The target is an ADP-ribosyltransferase from Enterobacterales, or possibly one domain of that enzyme. Its binding site is a patch of β-strands bordered by loops, and the binder is a 93-residue miniprotein.

Target sequence: MSTGRNYIKKEVQEYLLDMWWMAICNSHKQANKAILLNYDEAIAVYAYTNVYPPFYEAINDALRSGENHYLVELIDSALSKLPIDESSVVHRWCPISASDINLLTSGETIINAGYTSTNLHTKRYDGSSFDCDSIRIFSHTGRNISLYSDDNGLGLEEILIPRNSRFSLLFQDAVAGFSYDLMQLPAD

Starting binder sequence: MSSAKSIEKQVRAADLIQDRLDAEILELEEDDDDNAVVVKVSKRELSRGLENLTAAETAALSKAISGSEEEGDSMVVRLKNVDDFLELVDAEN

Predicted complex (target, then binder):
Amino acid sequence: MSTGRNYIKKEVQEYLLDMWWMAICNSHKQANKAILLNYDEAIAVYAYTNVYPPFYEAINDALRSGENHYLVELIDSALSKLPIDESSVVHRWCPISASDINLLTSGETIINAGYTSTNLHTKRYDGSSFDCDSIRIFSHTGRNISLYSDDNGLGLEEILIPRNSRFSLLFQDAVAGFSYDLMQLPAD
Amino acid sequence: MSSAKSIEKQVRAADLIQDRLDAEILELEEDDDDNAVVVKVSKRELSRGLENLTAAETAALSKAISGSEEEGDSMVVRLKNVDDFLELVDAEN
């Protein structure tokens, strides 16, 4: 467990880690909330949320390839310590693969080997424009990681769903205007 | 007792889901062979009702729903494993 900081120092300059920790501390101070994660866990979550460098790509690519990534154990530990967010409705804008669409529309389940990044709010950050599906997820294991996040000052509230979560299709083109409405299945 | 009593649980769960989600059950069919109840509800009402659930209620409902299929403006939802949902209702009383 203590090796997480040593590995991340090899990839990230130490003054950046100090800046990330200060941002986490400031976010909690502004929210008047105690930090629930230890340093290594908090930094791992922060790294996951960075736009640049995009650690989330390396982490999720490794997980989807069946490989390990040194931050996975720290992120799993972090999520186990954070409370499950009481909001069950989360939102995601991403392309869904043709194979996942085929599974979902045939009544089957899909599994995300990586973490599922979502937002509590429905509006996307301005300037993001790409061919993406709009997805609403009814989730029951999401954790609010916004106080450990690079973008917490933008009014986004990121909800992170643990890796290896399973989903099934509830609705297509629902009244709420989402392309797909997914239900997160039980862990069993 | 027989499996017929477990179908009564599914019927009761459907009634409680209607009340909790404020979603009118338009059709209800019992599948005694599978100990399941199939309900038809408005997509709009179901969608709105699901948004008001807690994470615990969502978990229980996700376990209770064994299948779903869109049918026009409605959803056809199969309810089977309802014990967790019924337990939540009892705990709130």

Nothing here has been assayed; all structures and effects on binding are model predictions.

The target's strands expose the aromatic rings of F138 and F171 near the charged R136, while its loops contribute E86, S88 and H140. The binder meets this surface with helices 2 and 3 and strands 3 and 4. Each variant is made from, and compared with, the baseline: the best design so far, initially the starting sequence. Substitutions always refer to the binder.

One would expect the L50F/S62N variant to bind far more weakly than the baseline. Binder L50, on helix 2, rests against target F138 and F171, and binder S62, on helix 3, meets target M183. The variant has no reliable bound arrangement. A rigid phenyl ring may crowd the target's aromatics, although the larger asparagine could also interfere.

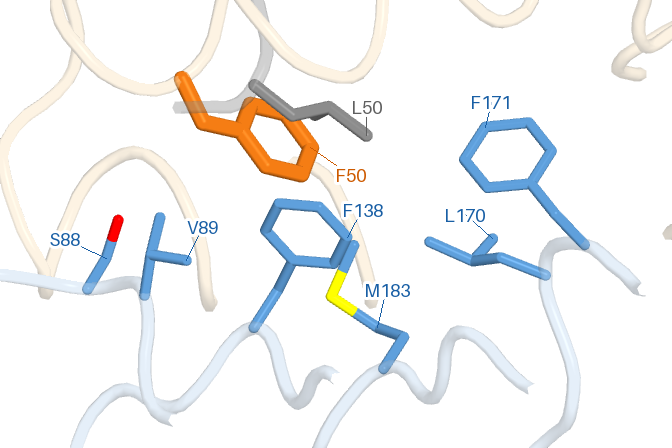
L50F, overlaid on the baseline pose near target F138 and F171, with the old side chain gray, the new one orange and target residues blue. In every panel, a dashed line is a polar contact in that particular model; only those that persist from model to model count as bonds in the text.

Predicted binding after L46I and E70W is far worse than that of the baseline. Binder L46 (helix 2) and E70 (strand 3) both touch target F171, and the glutamate hydrogen-bonds to the backbone of target Q172. The variant cannot be placed with confidence. Tryptophan cannot accept a hydrogen bond as a carboxylate does, and β-branched isoleucine alters the helix surface, so either may be responsible.

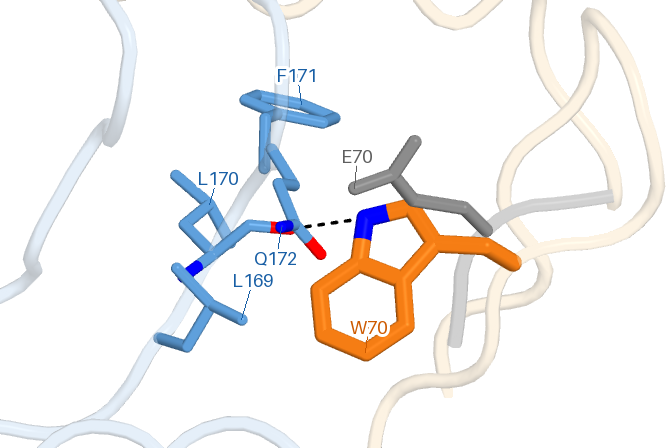
E70W beside target L170, F171 and Q172.

Given A55T and S68G, the variant is expected to fall short of the baseline in binding. Binder A55, on helix 3, makes a main-chain hydrogen bond with target E86; threonine instead presses against target E86, S88 and H140. On strand 3, glycine gives up serine's faint contact with target L169 and L170. The lost bond or a more flexible strand may outweigh the added packing.

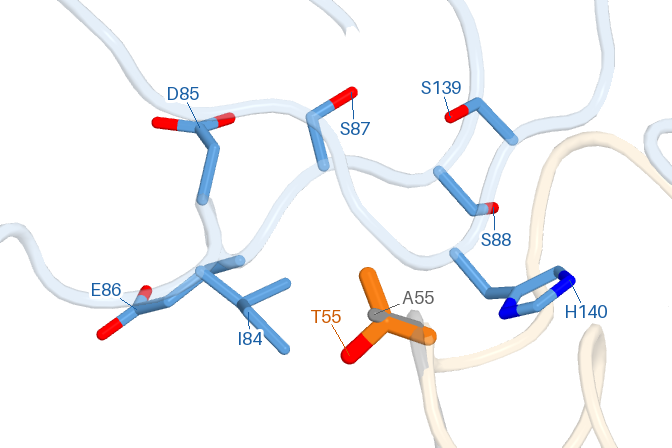
A55T among target E86, S88 and H140.

Variant R44F/L50W behaves in the model as a binder roughly equivalent to the baseline, and is not kept. Phenylalanine loses the contact that binder R44, on helix 2, makes with target V175. Tryptophan leaves target F138 and F171 to lie against target L170 and L185 and hydrogen-bond to target S168. Because the binder sits differently, the tie does not show that tryptophan fits where leucine does.

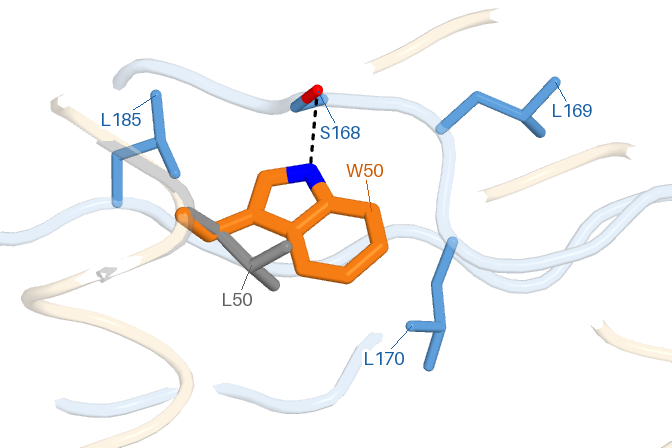
L50W near target S168, L170 and L185, with the old binder overlaid on the new pose.

For the A59K/E70N variant, the predicted strength of binding grows. On helix 3, lysine touches target H140, as alanine does. Asparagine keeps the hydrogen bond to the backbone of target Q172 and adds one to that of target L170, though it eases off target F171. An amide both donates and accepts hydrogen bonds, which plausibly suits exposed strand backbone, but the lysine's share cannot be separated. This variant becomes the baseline.

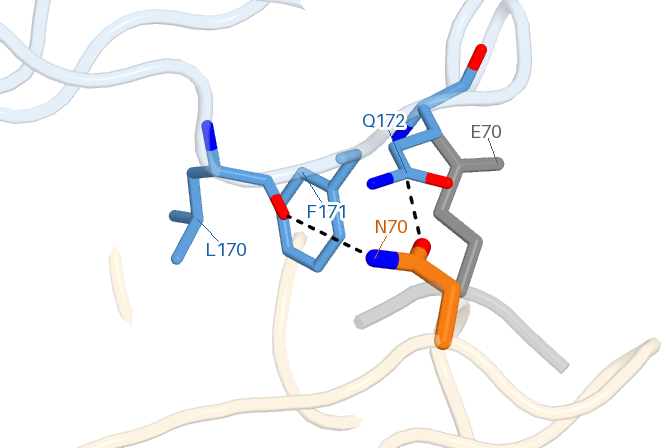
E70N alongside target L170, F171 and Q172.

One would expect the L46M/L50Q variant to bind much more weakly than this new baseline. Both binder leucines cover target F171, and L50 also reaches target F138. With them replaced, no dependable complex emerges. Burying glutamine's polar amide against these rings is probably costly, and flexible methionine may pack less firmly than leucine.

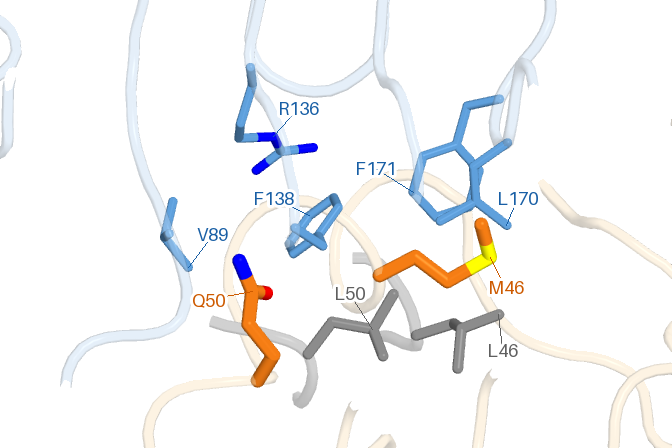
L50Q and L46M, overlaid on the baseline pose near target F138 and F171.

Computed binding after T54R and K63E is worse than that of the baseline. Binder loop position 54 only grazes target E86 and S88 with either side chain, and position 63, on helix 3, stays against target P186. The contacts do not explain the decline.

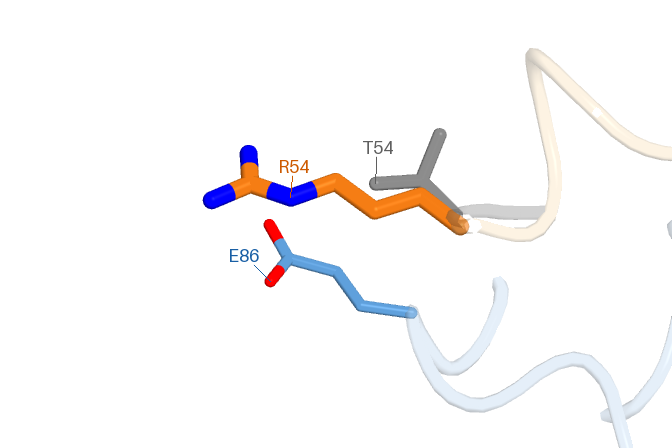
T54R near target E86.

Given L53I and K59V, the variant is expected to fall far short of the baseline. Binder loop position 53 keeps its backbone hydrogen bond to target S88, and position 59 still meets target H140. Elsewhere, binder T58 loses its hold on target S88, and binder N70 its bond to target L170, while new hydrogen bonds join binder S47 to target R136 and D181, and binder L50 to target S88. The β-branched replacements may shift the whole interface unfavorably, despite the new bonds.

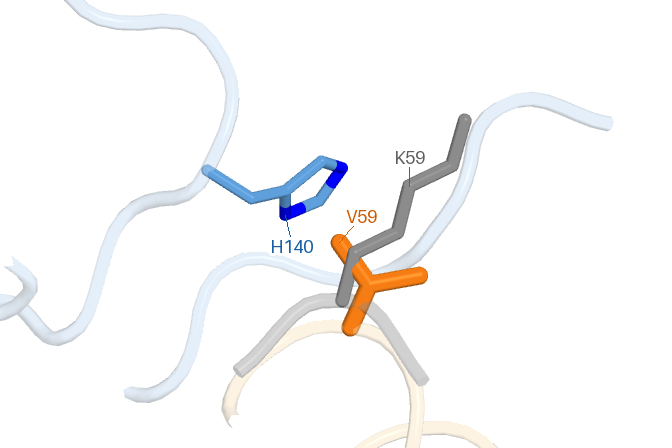
K59V beside target H140.

Variant K43I/S47W is modelled as a severely compromised binder. In the baseline, binder K43, on helix 2, forms a salt bridge with target D173, while binder S47 hydrogen-bonds to target R136 and sits against target F171. The variant's placement is uncertain. Isoleucine cannot form the salt bridge, and tryptophan is probably too large for the serine's space.

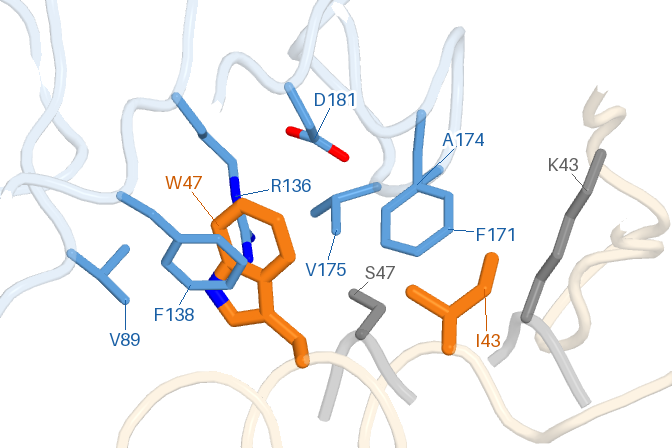
S47W and K43I near target R136, F171 and A174.

For the S68A/M75V variant, the predicted strength of binding grows greatly. Binder S68 has no lasting contact in the baseline, whereas alanine settles on target L170. On strand 4, methionine touches target L170 and F171, and valine keeps only F171. Elsewhere, binder K43 and T58 gain packing on target A174 and H140, respectively, and target S88 exchanges its hydrogen bond with binder T58 for one with the backbone of binder L50.

Alanine offers a nonpolar partner to the target's leucine, and valine favors strand structure, so together they may let the binder seat more snugly. Neither is tested alone, and both join A59K and E70N in the baseline.

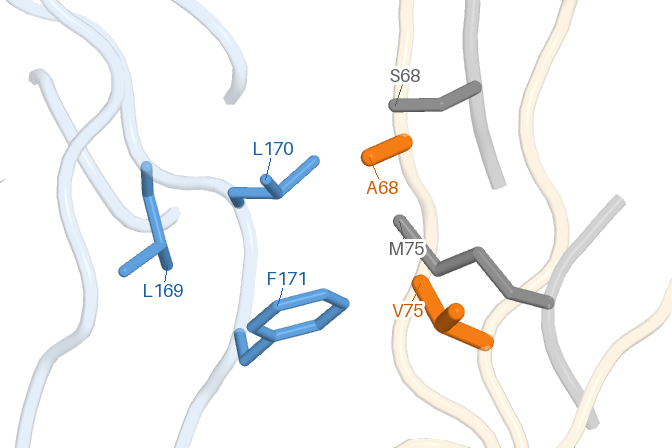
M75V and S68A with target L169, L170 and F171.

One would expect the L46V/L50E variant to bind far more weakly than the updated baseline. The leucines' packing against the target's F138–F171 patch gives way to a complex that cannot be modelled reliably. Valine has a shorter reach, and glutamate would have to shed water to bury its charge against aromatic rings, probably at a steep cost.

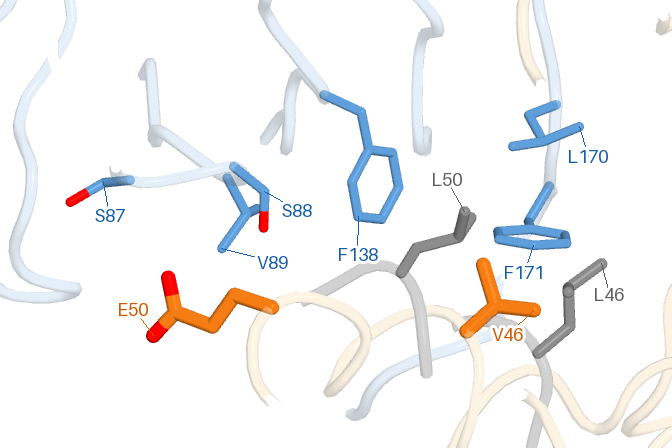
L50E and L46V, overlaid on the baseline pose near target F138 and F171.

Predicted binding after K63Y and N70S is worse than that of the baseline. Tyrosine meets target P186, as lysine does. Serine retains the hydrogen bond to the backbone of target Q172, but loses the bond to target L170 and the contact that asparagine now makes with target F171. It may be too short to span this stretch, though tyrosine could also contribute.

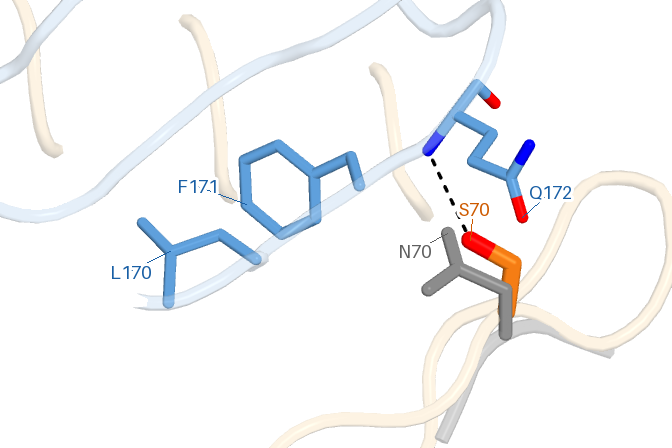
N70S alongside target L170, F171 and Q172.

Given K63W and N70M, the variant is expected to fall well below the baseline in binding. No trustworthy pose remains. Methionine lacks the amide that ties binder N70 to the backbone of target L170 and Q172, a likely loss, and tryptophan may be awkward where lysine lies against target P186.

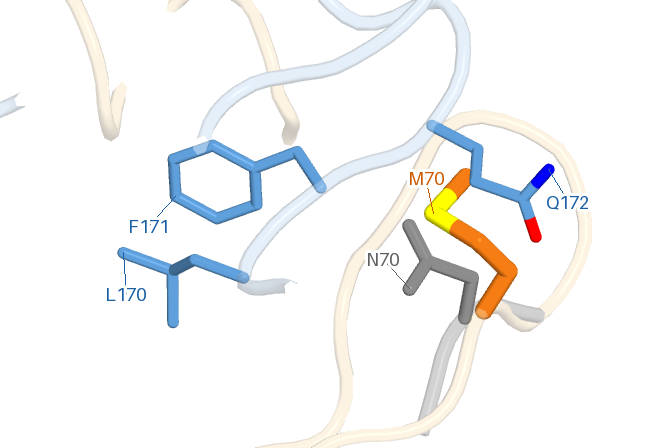
N70M, overlaid on the baseline pose beside target L170, F171 and Q172.

Variant E51L/T58S behaves in the model as a badly compromised binder. Binder E51, on helix 2, forms a salt bridge with target R136 and touches target V89, while binder T58, on helix 3, fits against target F138 and H140. The variant finds no convincing position. Leucine removes the charge and serine removes a packing methyl group; either loss could matter.

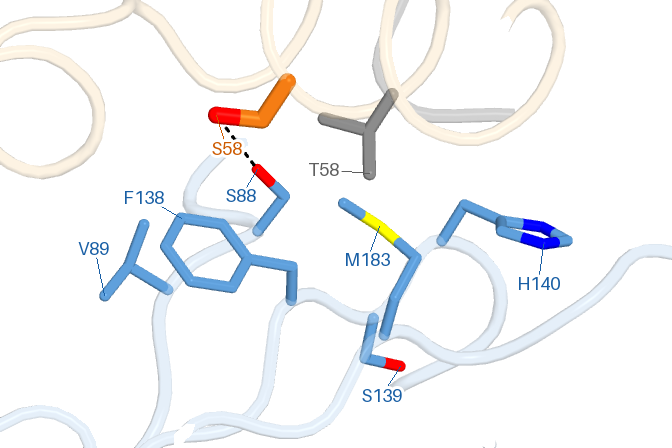
T58S among target S88, F138 and H140.

For the E51Q/A55L variant, the computed strength of binding shrinks. Glutamine stays against target V89 but loses the salt bridge to target R136 and the backbone bond to target S88. Leucine leans on target E86 and S88, replacing alanine's backbone bond to E86 and contact with target H140. Binder L50 and T58 also lose their links to target S88 and H140, respectively, although binder K43 gains contact with target F171. Lost charge pairing and crowding of the target's loop are both plausible causes.

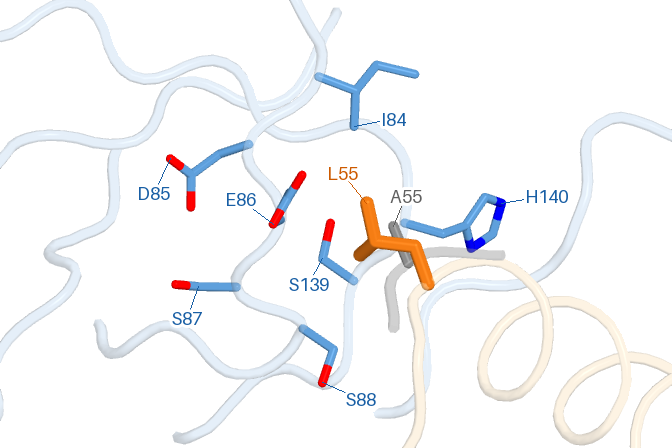
A55L among target E86, S88 and H140.

One would expect the L53T/V77I variant to bind about as tightly as the baseline. Binder L53 now only brushes target E86 and S88, whereas threonine hydrogen-bonds to S88 through both backbone and side chain. Binder A55 gains a backbone-to-backbone bond with target E86, and position 77, on strand 4, remains at the fringe of target L170. The new bonds may merely replace bonds to water. The baseline is retained.

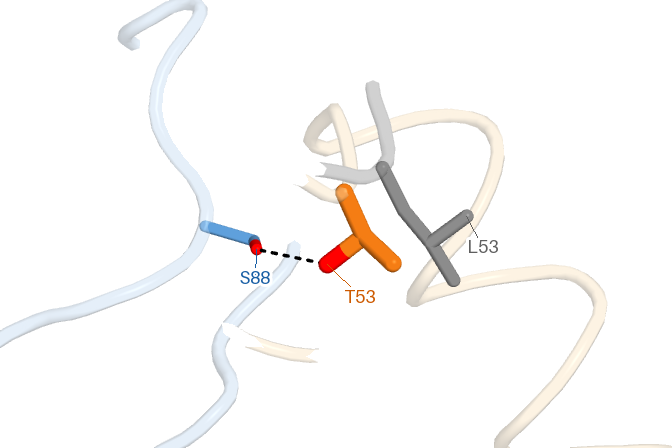
L53T beside target S88.

Predicted binding after K43N and S47R is far worse than that of the baseline. Binder K43 now hydrogen-bonds to the backbone of target Q172 and touches target A174, a reach that asparagine may lack. Arginine puts a bulky positive group where binder S47 bonds to target R136, inviting both crowding and repulsion. No reliable complex is obtained to distinguish these explanations.

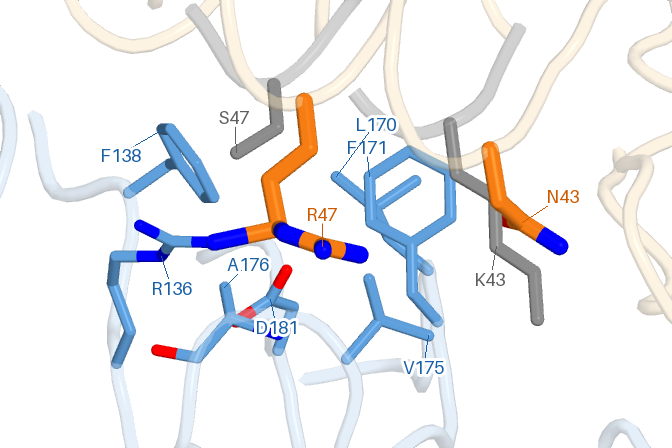
S47R and K43N near target R136, F171 and D181.

Given L46Y and N70K, the variant is expected to fall far short of the baseline. Its bound geometry is unresolved. Tyrosine may overfill the leucine's place on target F171, and lysine, whose side chain only donates hydrogen bonds, is unlikely to reproduce asparagine's pairing with the backbone of target L170 and Q172.

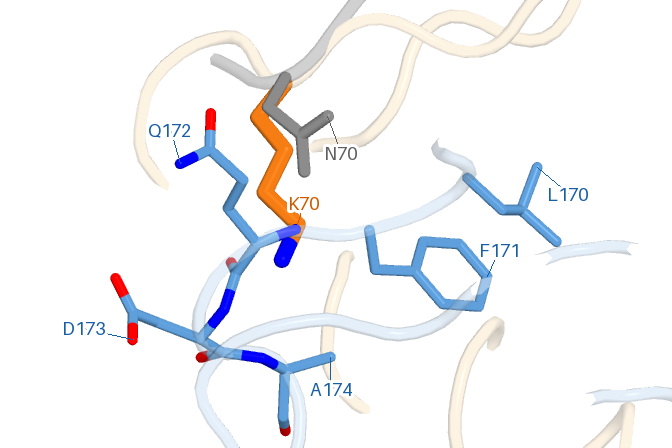
N70K, overlaid on the baseline pose beside target L170, F171 and Q172.

The best design overall carries A59K, S68A, E70N and M75V. It is predicted to bind far better than the starting design, and its interface is modelled with confidence.

Final binder sequence: MSSAKSIEKQVRAADLIQDRLDAEILELEEDDDDNAVVVKVSKRELSRGLENLTAAETKALSKAISGAENEGDSVVVRLKNVDDFLELVDAEN

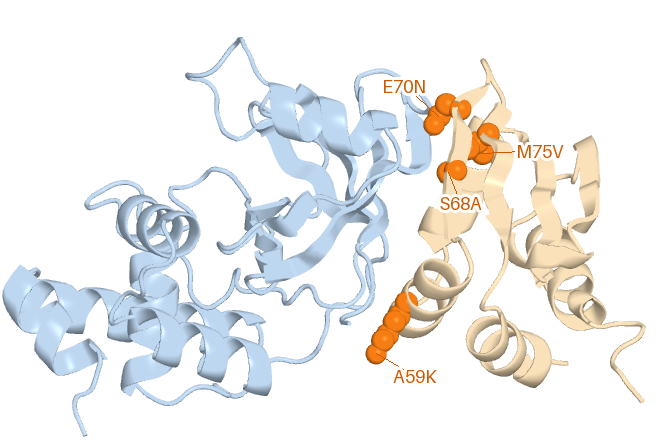
The final complex, with the target pale blue, the binder pale orange and the side chains that differ from the start as orange spheres.

The predictions favor a binder that covers target F138, L170 and F171 with modestly sized aliphatic side chains: leucines at 46 and 50, alanine at 68 and valine at 75. Around this core, they favor asparagine at binder position 70 to engage the target's strand backbone, and a small serine at 47 with an acidic glutamate at 51 to meet target R136. Binder A55 and T58 fit near target E86 and H140, while lysines at 43, 59 and 63 line the rim.

Because substitutions come in pairs, these individual preferences remain inferences. The predictions argue against polar or charged groups at binder position 50, where aromatic replacements also accompany a lost or altered pose. They likewise disfavor β-branched or aromatic residues at 46, added bulk at 47 or 55, and removal of the charge at 51 or the amide at 70. Extra hydrogen bonds alone do not ensure better predicted binding; the favored designs preserve the fit over the target's aromatic patch and refine the contacts beside it.